Tuning a minibinder against ADP-ribose pyrophosphatase from Arboricoccus pini

Target sequence: MVVSDKPLRPSRFEIIARQRAYQGFFALDVVDLRHEQFDGSWSQPIRRELFCISNAVGILPYDSRRNRVVLIEQFRTGPLGAVRDATTAQPWMIETPAGLIETGEDPEMAGRRELVEECGLTADRMELIHQFYPSPGASAERVNLFVAEVDLPVIGQSVHGLASEHEDILNHVLELEEALSWLDDGRIQGVTAVMALLWMKSSSAALQERWRAGRD

Starting binder sequence: GKYPFDEEDEELYEELVEFFKEILKERLEKFKKKLERYKERAGGKNEEKTRKLLEMLLESYKIKLERRLEKFKAVLEFNGPRGVDPKSLANQM

Modelled complex:
Amino acid sequence: MVVSDKPLRPSRFEIIARQRAYQGFFALDVVDLRHEQFDGSWSQPIRRELFCISNAVGILPYDSRRNRVVLIEQFRTGPLGAVRDATTAQPWMIETPAGLIETGEDPEMAGRRELVEECGLTADRMELIHQFYPSPGASAERVNLFVAEVDLPVIGQSVHGLASEHEDILNHVLELEEALSWLDDGRIQGVTAVMALLWMKSSSAALQERWRAGRD
Amino acid sequence: GKYPFDEEDEELYEELVEFFKEILKERLEKFKKKLERYKERAGGKNEEKTRKLLEMLLESYKIKLERRLEKFKAVLEFNGPRGVDPKSLANQM
Repeated sequence: MVVSDKPLRPSRFEIIARQRAYQGFFALDVVDLRHEQFDGSWSQPIRRELFCISNAVGILPYDSRRNRVVLIEQFRTGPLGAVRDATTAQPWMIETPAGLIETGEDPEMAGRRELVEECGLTADRMELIHQFYPSPGASAERVNLFVAEVDLPVIGQSVHGLASEHEDILNHVLELEEALSWLDDGRIQGVTAVMALLWMKSSSAALQERWRAGRD
Repeated sequence: GKYPFDEEDEELYEELVEFFKEILKERLEKFKKKLERYKERAGGKNEEKTRKLLEMLLESYKIKLERRLEKFKAVLEFNGPRGVDPKSLANQM
């Protein structure tokens, strides 16, 4: 029997140096590092740029009795990066409510806080859908995505957000099926909303049953 | 890269920090008003559970504001306090 010479998986790395290159609301670090490779050797020293974003929460508010969700719409700078002429950008993004998780803050409580701030809603139950890195090649951001039990008696749009924090946020309260049609026709491109709505396609029936049973 | 501070920089830094602290107090009071409106809409149902939730939400928001103050300071410490438009920096935070 031939025994494999490959390590089962690489596990070790070394931070040689890490330097803050820019400090604003977010930060950029330049990192010199080396790591184990899949053939068992160490890499040469390599330089990477690390965008230092706090971890984040995303929250899909869902009324399981009425089968309604909330999505938000706001101006984002990310889409501006893809265009050479800013006038052709489509920067008003449809997303779940979302925000940064602060150091020392519980992720679920950050989600409940963001729901109040962005939607004026308080949730009963919250369930974690998934945790993921949206862009692990250069960004430290890790997203905690929840679904939150809320009461949504009225379909429609309303404006929210704190003007003192320069927030201008449109809330869309809509039927789940309409939100899914927005996903299918490509108008939803924010990753938290994409992930949450894909999850709802496969999971909403089970979720409705769990939340109905828990009420009894 | 921290910016080396002289005595005038230290005085300006403290003035800018105090300016931002006053803005954060205003944000806290606005958030408290949002919580009171929620309490009124809840109509007094399950008052103990509602009170506990509101206390936790308020604490969560205070943590957010403390971290915003830390970011404001970090920008000043990295770039230096001179020439900073305090309203512009506060608006970024």

All structures and binding outcomes here come from computation, and none has been measured in an experiment.

Step 1. What does Y38R, in the binder's first helix, do to the starting design?

Result: It is predicted to diminish binding sharply. Y38 rests against the target's loop residue T122, whereas the arginine variant cannot be placed on the target with confidence. A flexible, charged side chain may be a poor substitute for the ring here. The starting sequence remains the working design.

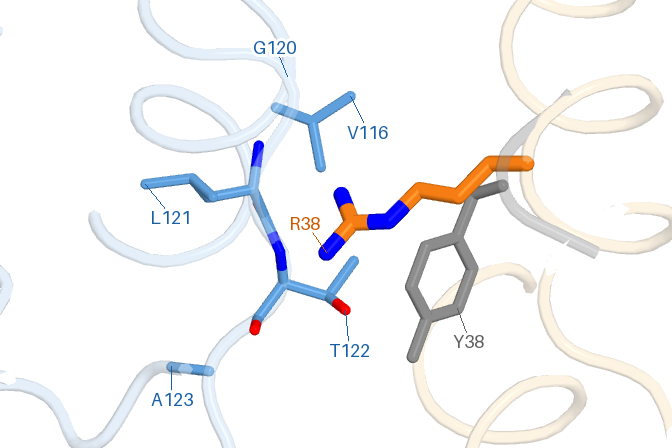
Y38R, laid onto the earlier pose near the target's V116, G120 and T122, with the old side chain gray, the new one orange and target residues blue. Only one of the repeated predictions is pictured each time, with dashes for its possible hydrogen bonds; the text goes by what most predictions agree on, which may be fewer bonds.

Step 2. How does V75Y, in the binder's second helix, fare?

Result: It scores below the working design. V75 lies against the target's Q23 and G24, while tyrosine keeps G24 alone. The binder's L57 gains contact with the target's R113, but the likely lesson is that a long aromatic side chain fits this turn less well than a compact one. V75 stays.

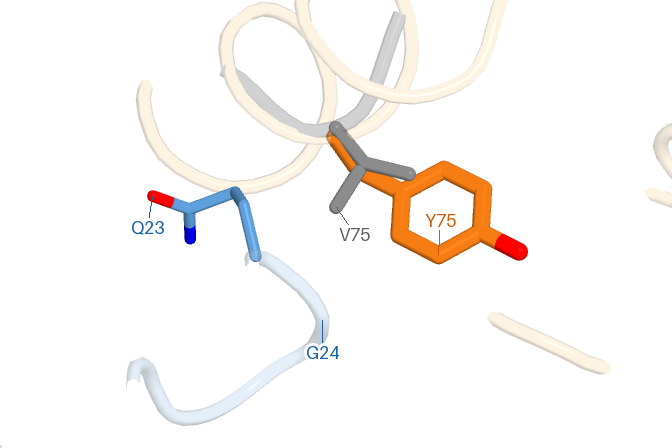
V75Y beside the target's Q23 and G24.

Step 3. What follows from R68Y, also in the second helix?

Result: The change is expected to hurt badly. R68 leans on the target's F25, and with tyrosine no reliable pose emerges. Pairing two rings might look attractive, but the target's acidic E102 and E165 are nearby, so arginine's charge and flexibility may matter. R68 is retained.

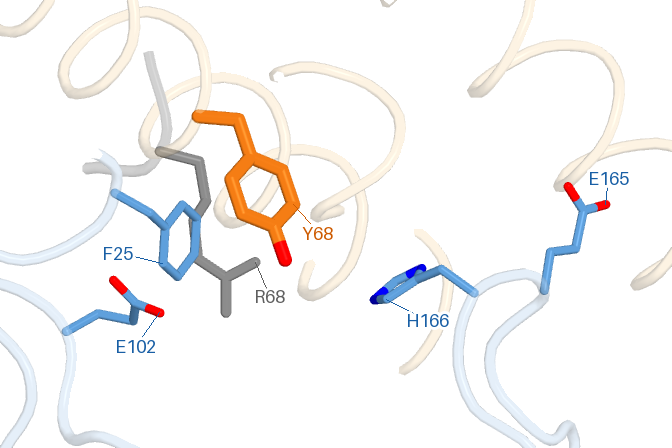
R68Y with the target's F25, E102, E165 and H166.

Step 4. How do K64A and R67Q in the second helix, together with Q92A in the third, compare?

Result: The variant is far inferior by the score, and its placement is uncertain. In the working design, K64 forms salt bridges to the target's E117 and E165, despite lying near the like-charged R113. R67 touches the target's E102 and hydrogen bonds to the backbone of T103, while Q92 meets the target's F25. Losing the salt bridges is a plausible cause, though no single change is isolated. All are discarded.

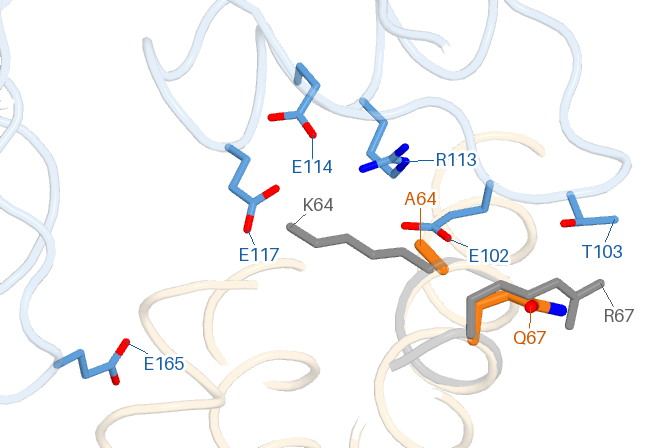
K64A and R67Q among the target's E102, T103, R113, E117 and E165.

Step 5. What happens with Y38I in the first helix?

Result: It is predicted to boost binding. Isoleucine keeps the contact with the target's T122 and adds V116 on a target helix. The binder's L53 now reaches T122, and its L57 reaches the target's R113 and V116. A compact hydrophobic side chain seems to let these surfaces settle together better than either tyrosine or arginine does. Y38I enters the working design.

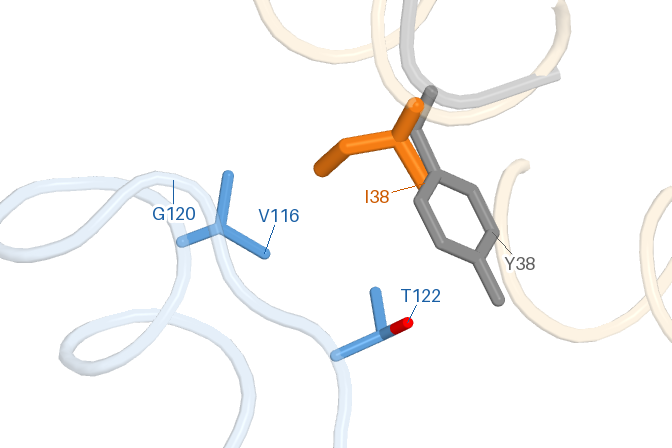
Y38I near the target's V116, G120 and T122.

Step 6. What is the effect of R67N alone, in the second helix?

Result: It is expected to help. Asparagine preserves the hydrogen bond to the target's T103 backbone and the contact with E102, while packing less against T103. A short amide may supply that bond with less flexibility to surrender, although the contacts do not clearly explain the gain. R67N is carried forward.

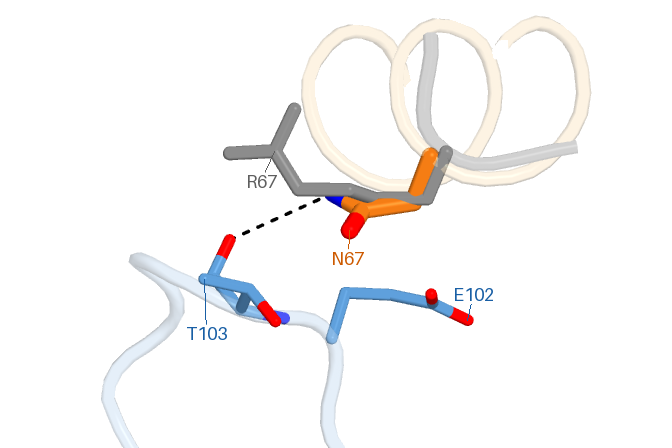
R67N beside the target's E102 and T103.

Step 7. How does the second helix respond to L57K, I63V and R68K together?

Result: The combination scores far below the working design and yields no trustworthy pose. L57 had nestled among the target's M109, R112, R113 and V116, where lysine would bring positive charge close to arginines. I63 only grazed the target loop from E102 to E105. R68 touched the target's F25 and formed a salt bridge with E102, which lysine may not reproduce. The blame cannot be divided, and none is kept.

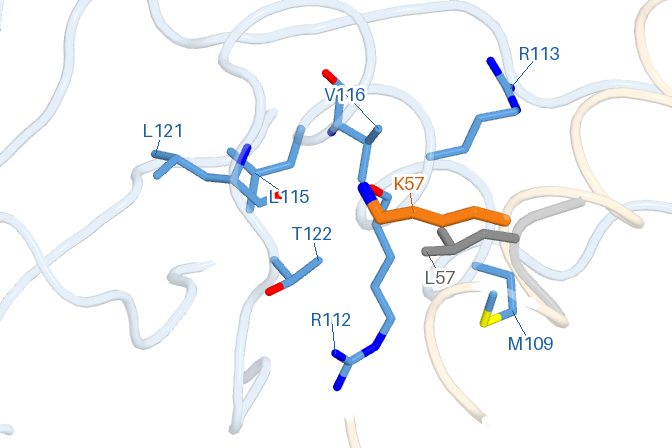
L57K, laid onto the earlier pose near the target's M109, R112, R113 and V116.

Step 8. What about R41V in the first helix, with L57Y and N67S in the second?

Result: Together they are predicted to diminish binding greatly. V41 loses arginine's faint contact with the target's G120. Y57 keeps leucine's partners and adds the target's T122, while S67 hydrogen bonds to the target's E102 in place of the T103 backbone. The binder's L53 loses T122, and its K34 shifts from the target's L162 to V116. Crowding by tyrosine or the lost backbone bond could be responsible. The working design stands.

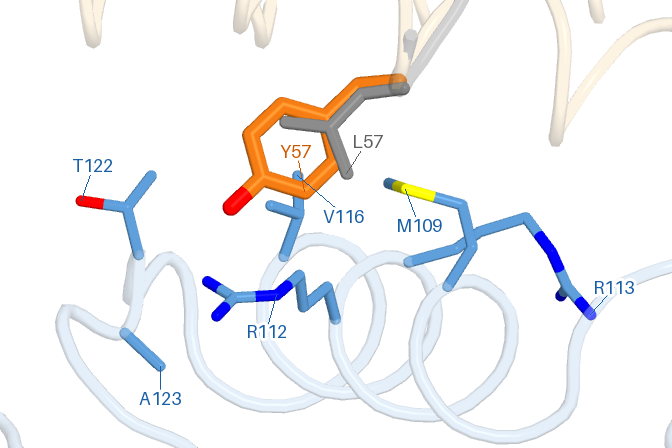
L57Y against the target's M109, R112, R113, V116 and T122.

Step 9. Where do K34H and L35I in the first helix, plus L57A in the second, leave the design?

Result: This variant is superior by the score. H34 hydrogen bonds to the target's V116 backbone, where lysine used that of E117, and it lies against both V116 and L162. Position 35 only brushes V116 with either residue. A57 retains just V116, giving up the target's M109, R112 and R113.

The neighbors adjust as well. The binder's F31 reaches the target's L162, its K49 forms a salt bridge with the target's D124, and its I38 moves from V116 and T122 to the target's G120. The binder's R27 loses a hydrogen bond to the target's S164 backbone. A smaller residue at 57 may let the helices reseat, but the credit belongs to the set, and all three changes join the working design.

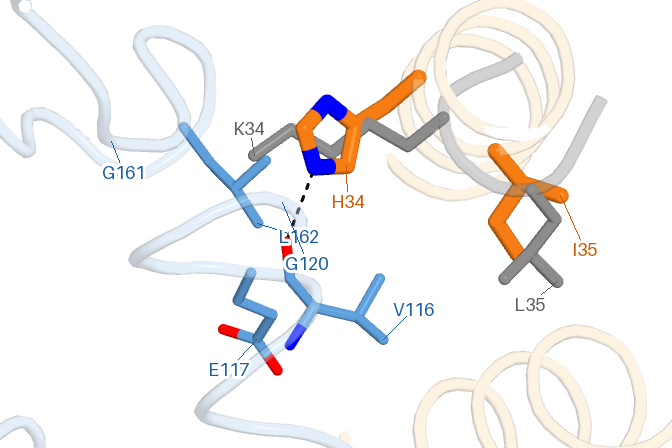
K34H and L35I near the target's V116, E117, G120 and L162.

Step 10. How does V75I, in the second helix, compare?

Result: It scores about level with the working design. Isoleucine covers the target's Q23 and G24 just as valine does. Elsewhere, the binder's R27 regains its bond to the target's S164 backbone, and its A74 slips away from Q23. The site appears to accept either branched aliphatic residue, though tyrosine fared worse. V75 stays.

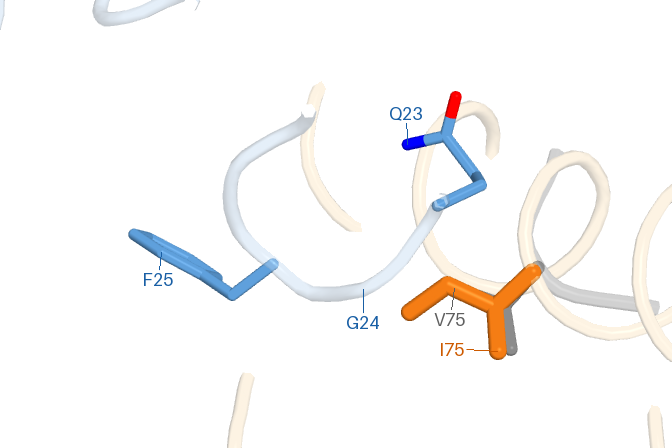
V75I beside the target's Q23, G24 and F25.

Step 11. What comes of H34K, A57L and N67R, which restore starting residues in the first two helices?

Result: They are expected to hurt considerably. K34 returns to the target's E117 backbone, L57 again spans M109, R112, R113 and V116, and R67 keeps the bond to the T103 backbone. The binder's I38 regains the target's V116 and T122 but leaves G120, while F31 loses the target's L162 and K49 loses its salt bridge to D124. Wider contact at 57 thus does not guarantee a better prediction. Since I35 is still present, it seems insufficient by itself to explain step 9. H34, A57 and N67 remain.

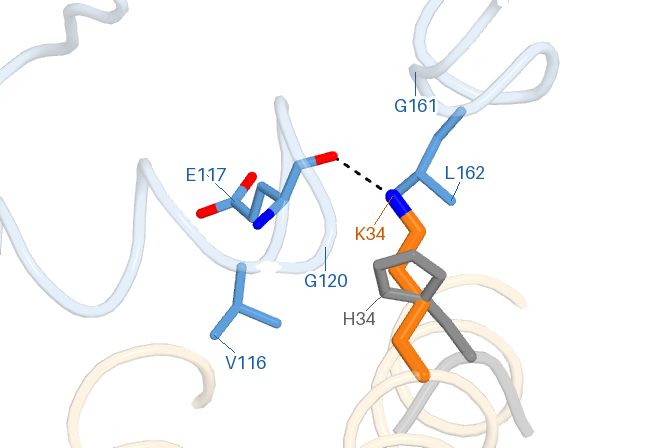
H34K near the target's V116, E117 and L162.

Step 12. What does F31N do in the first helix?

Result: It is inferior by the score. The phenylalanine ring covers the target's V116, E117 and L162, whereas asparagine only skims the latter two. A small polar residue probably leaves this partly hydrophobic patch poorly covered. F31 is kept.

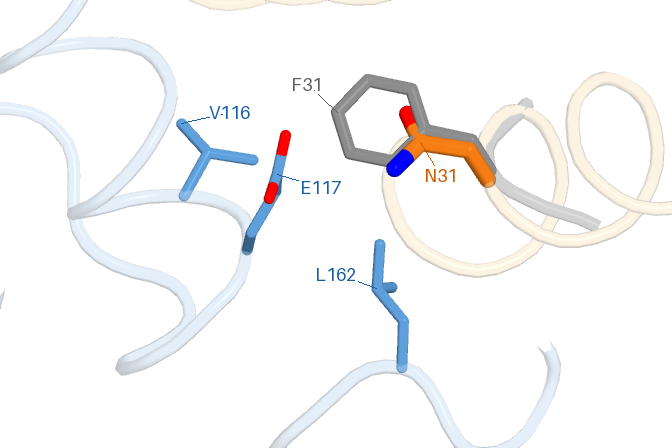
F31N facing the target's V116, E117 and L162.

Step 13. How do R27K and K30F in the first helix fare alongside M93Q at the binder's C-terminus?

Result: They score far below the working design, with no dependable placement on the target. R27 had rested on the target's E165, K30 had scarcely reached S164, and M93 had lain against F25. Glutamine may cover that ring less well than methionine, but either helix change could also be at fault. None is adopted.

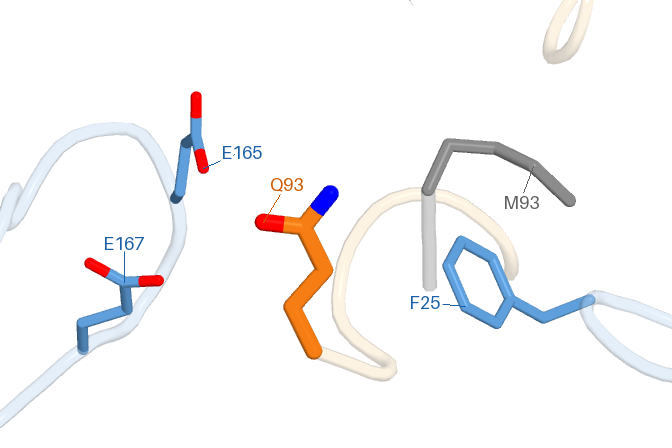
M93Q, laid onto the earlier pose near the target's F25, E165 and E167.

Step 14. What is the effect of F78Y, late in the second helix?

Result: Predicted binding is essentially unchanged. F78 lies along the target strand from R20 to Q23. Tyrosine holds R20 and Q23 but loses A21 and Y22, suggesting that the site tolerates some variation in how a ring sits. F78 stays.

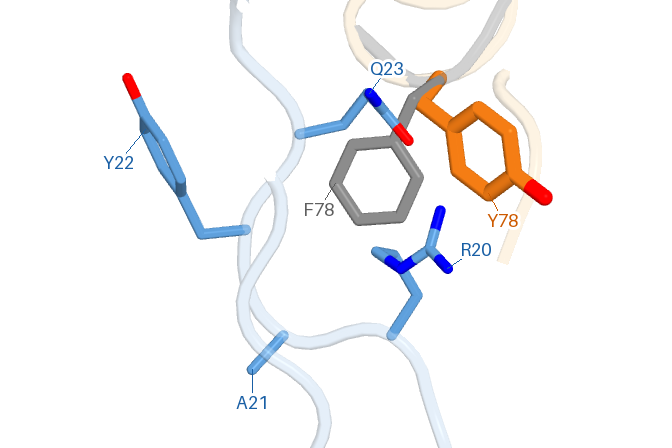
F78Y along the target's R20, A21, Y22 and Q23.

Step 15. What happens with A74S, in the same helix?

Result: It is expected neither to help nor to hurt. Alanine touches the target's Q23, and serine barely does so, with its hydroxyl finding no hydrogen bond to the target. This contact seems peripheral, and A74 remains.

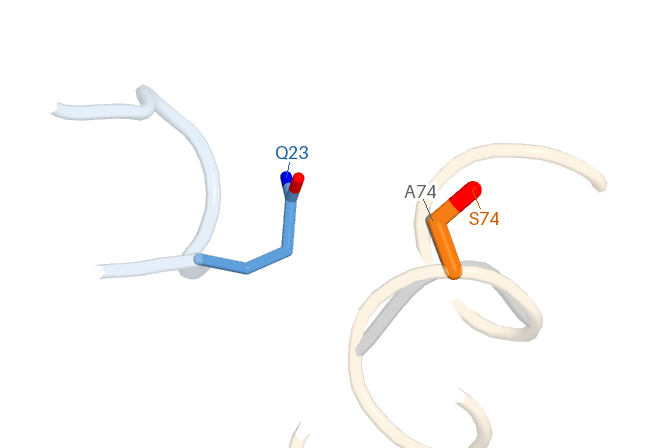
A74S beside the target's Q23.

Step 16. How does N91H, in the third helix, fare?

Result: The two designs score about the same. Histidine, like asparagine, sits against the target's H166 and hydrogen bonds to it, so either polar side chain appears adequate. The bond from the binder's R27 to the target's S164 backbone reappears, again without a clear benefit. N91 is retained.

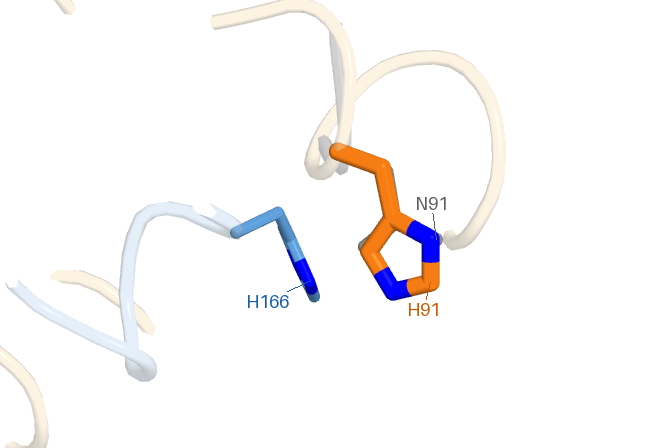
N91H beside the target's H166.

Step 17. What follows from L53A, in the second helix?

Result: It makes little difference to predicted binding. Alanine still touches the target's T122, so leucine's extra bulk seems dispensable here. L53 stays.

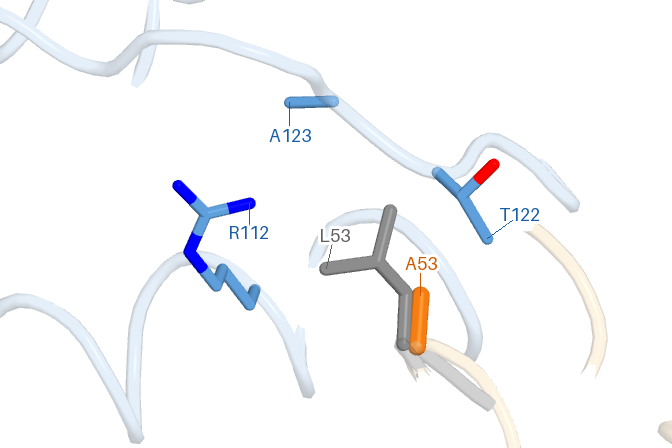
L53A near the target's R112, T122 and A123.

The best design overall is the one reached in step 9, carrying K34H, L35I, Y38I, L57A and R67N. It scores far above the starting design, and its interface is predicted with confidence.

Final binder sequence: GKYPFDEEDEELYEELVEFFKEILKERLEKFKKHIERIKERAGGKNEEKTRKLLEMALESYKIKLENRLEKFKAVLEFNGPRGVDPKSLANQM

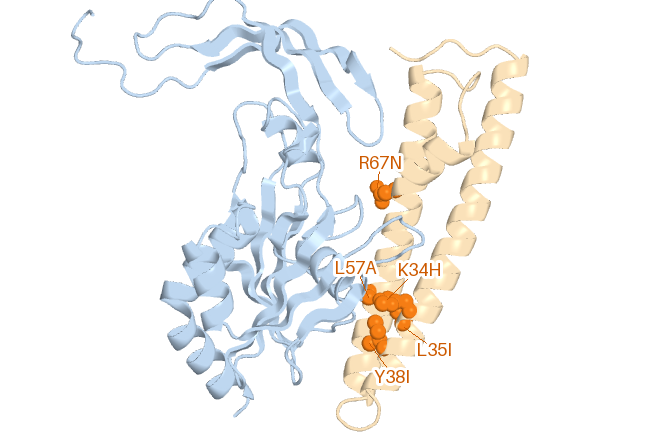
The final complex, with the target pale blue, the binder pale orange and side chains that differ from the start as orange spheres.

What, then, does this target want from a binder? Around its V116, G120 and L162, the predictions favor a hydrophobic ring at binder position 31 and a compact hydrophobic residue at 38. They also favor histidine at 34 with alanine at 57, though these were only tried in combination.

Along the target's charged surface, the favored design uses N67 to hydrogen bond to the T103 backbone. It keeps S60 bonded to the target's E105 and R113, Y61 bonded to E165, and salt bridges from K64 to E117 and E165 and from K49 to D124, although none of these was tested alone. Across the target's R20 to F25, the predictions favor arginine at 68, valine or isoleucine at 75 and either tested ring at 78, with the binder's K71, Q92 and M93 also lying against F25. Positions 53, 74 and 91 tolerate the substitutions tried.

The predictions argue against arginine at 38, asparagine at 31 and tyrosine at 68 or 75. With less certainty, because other changes came with them, they also discourage large residues at 57 and the loss of K64 or M93.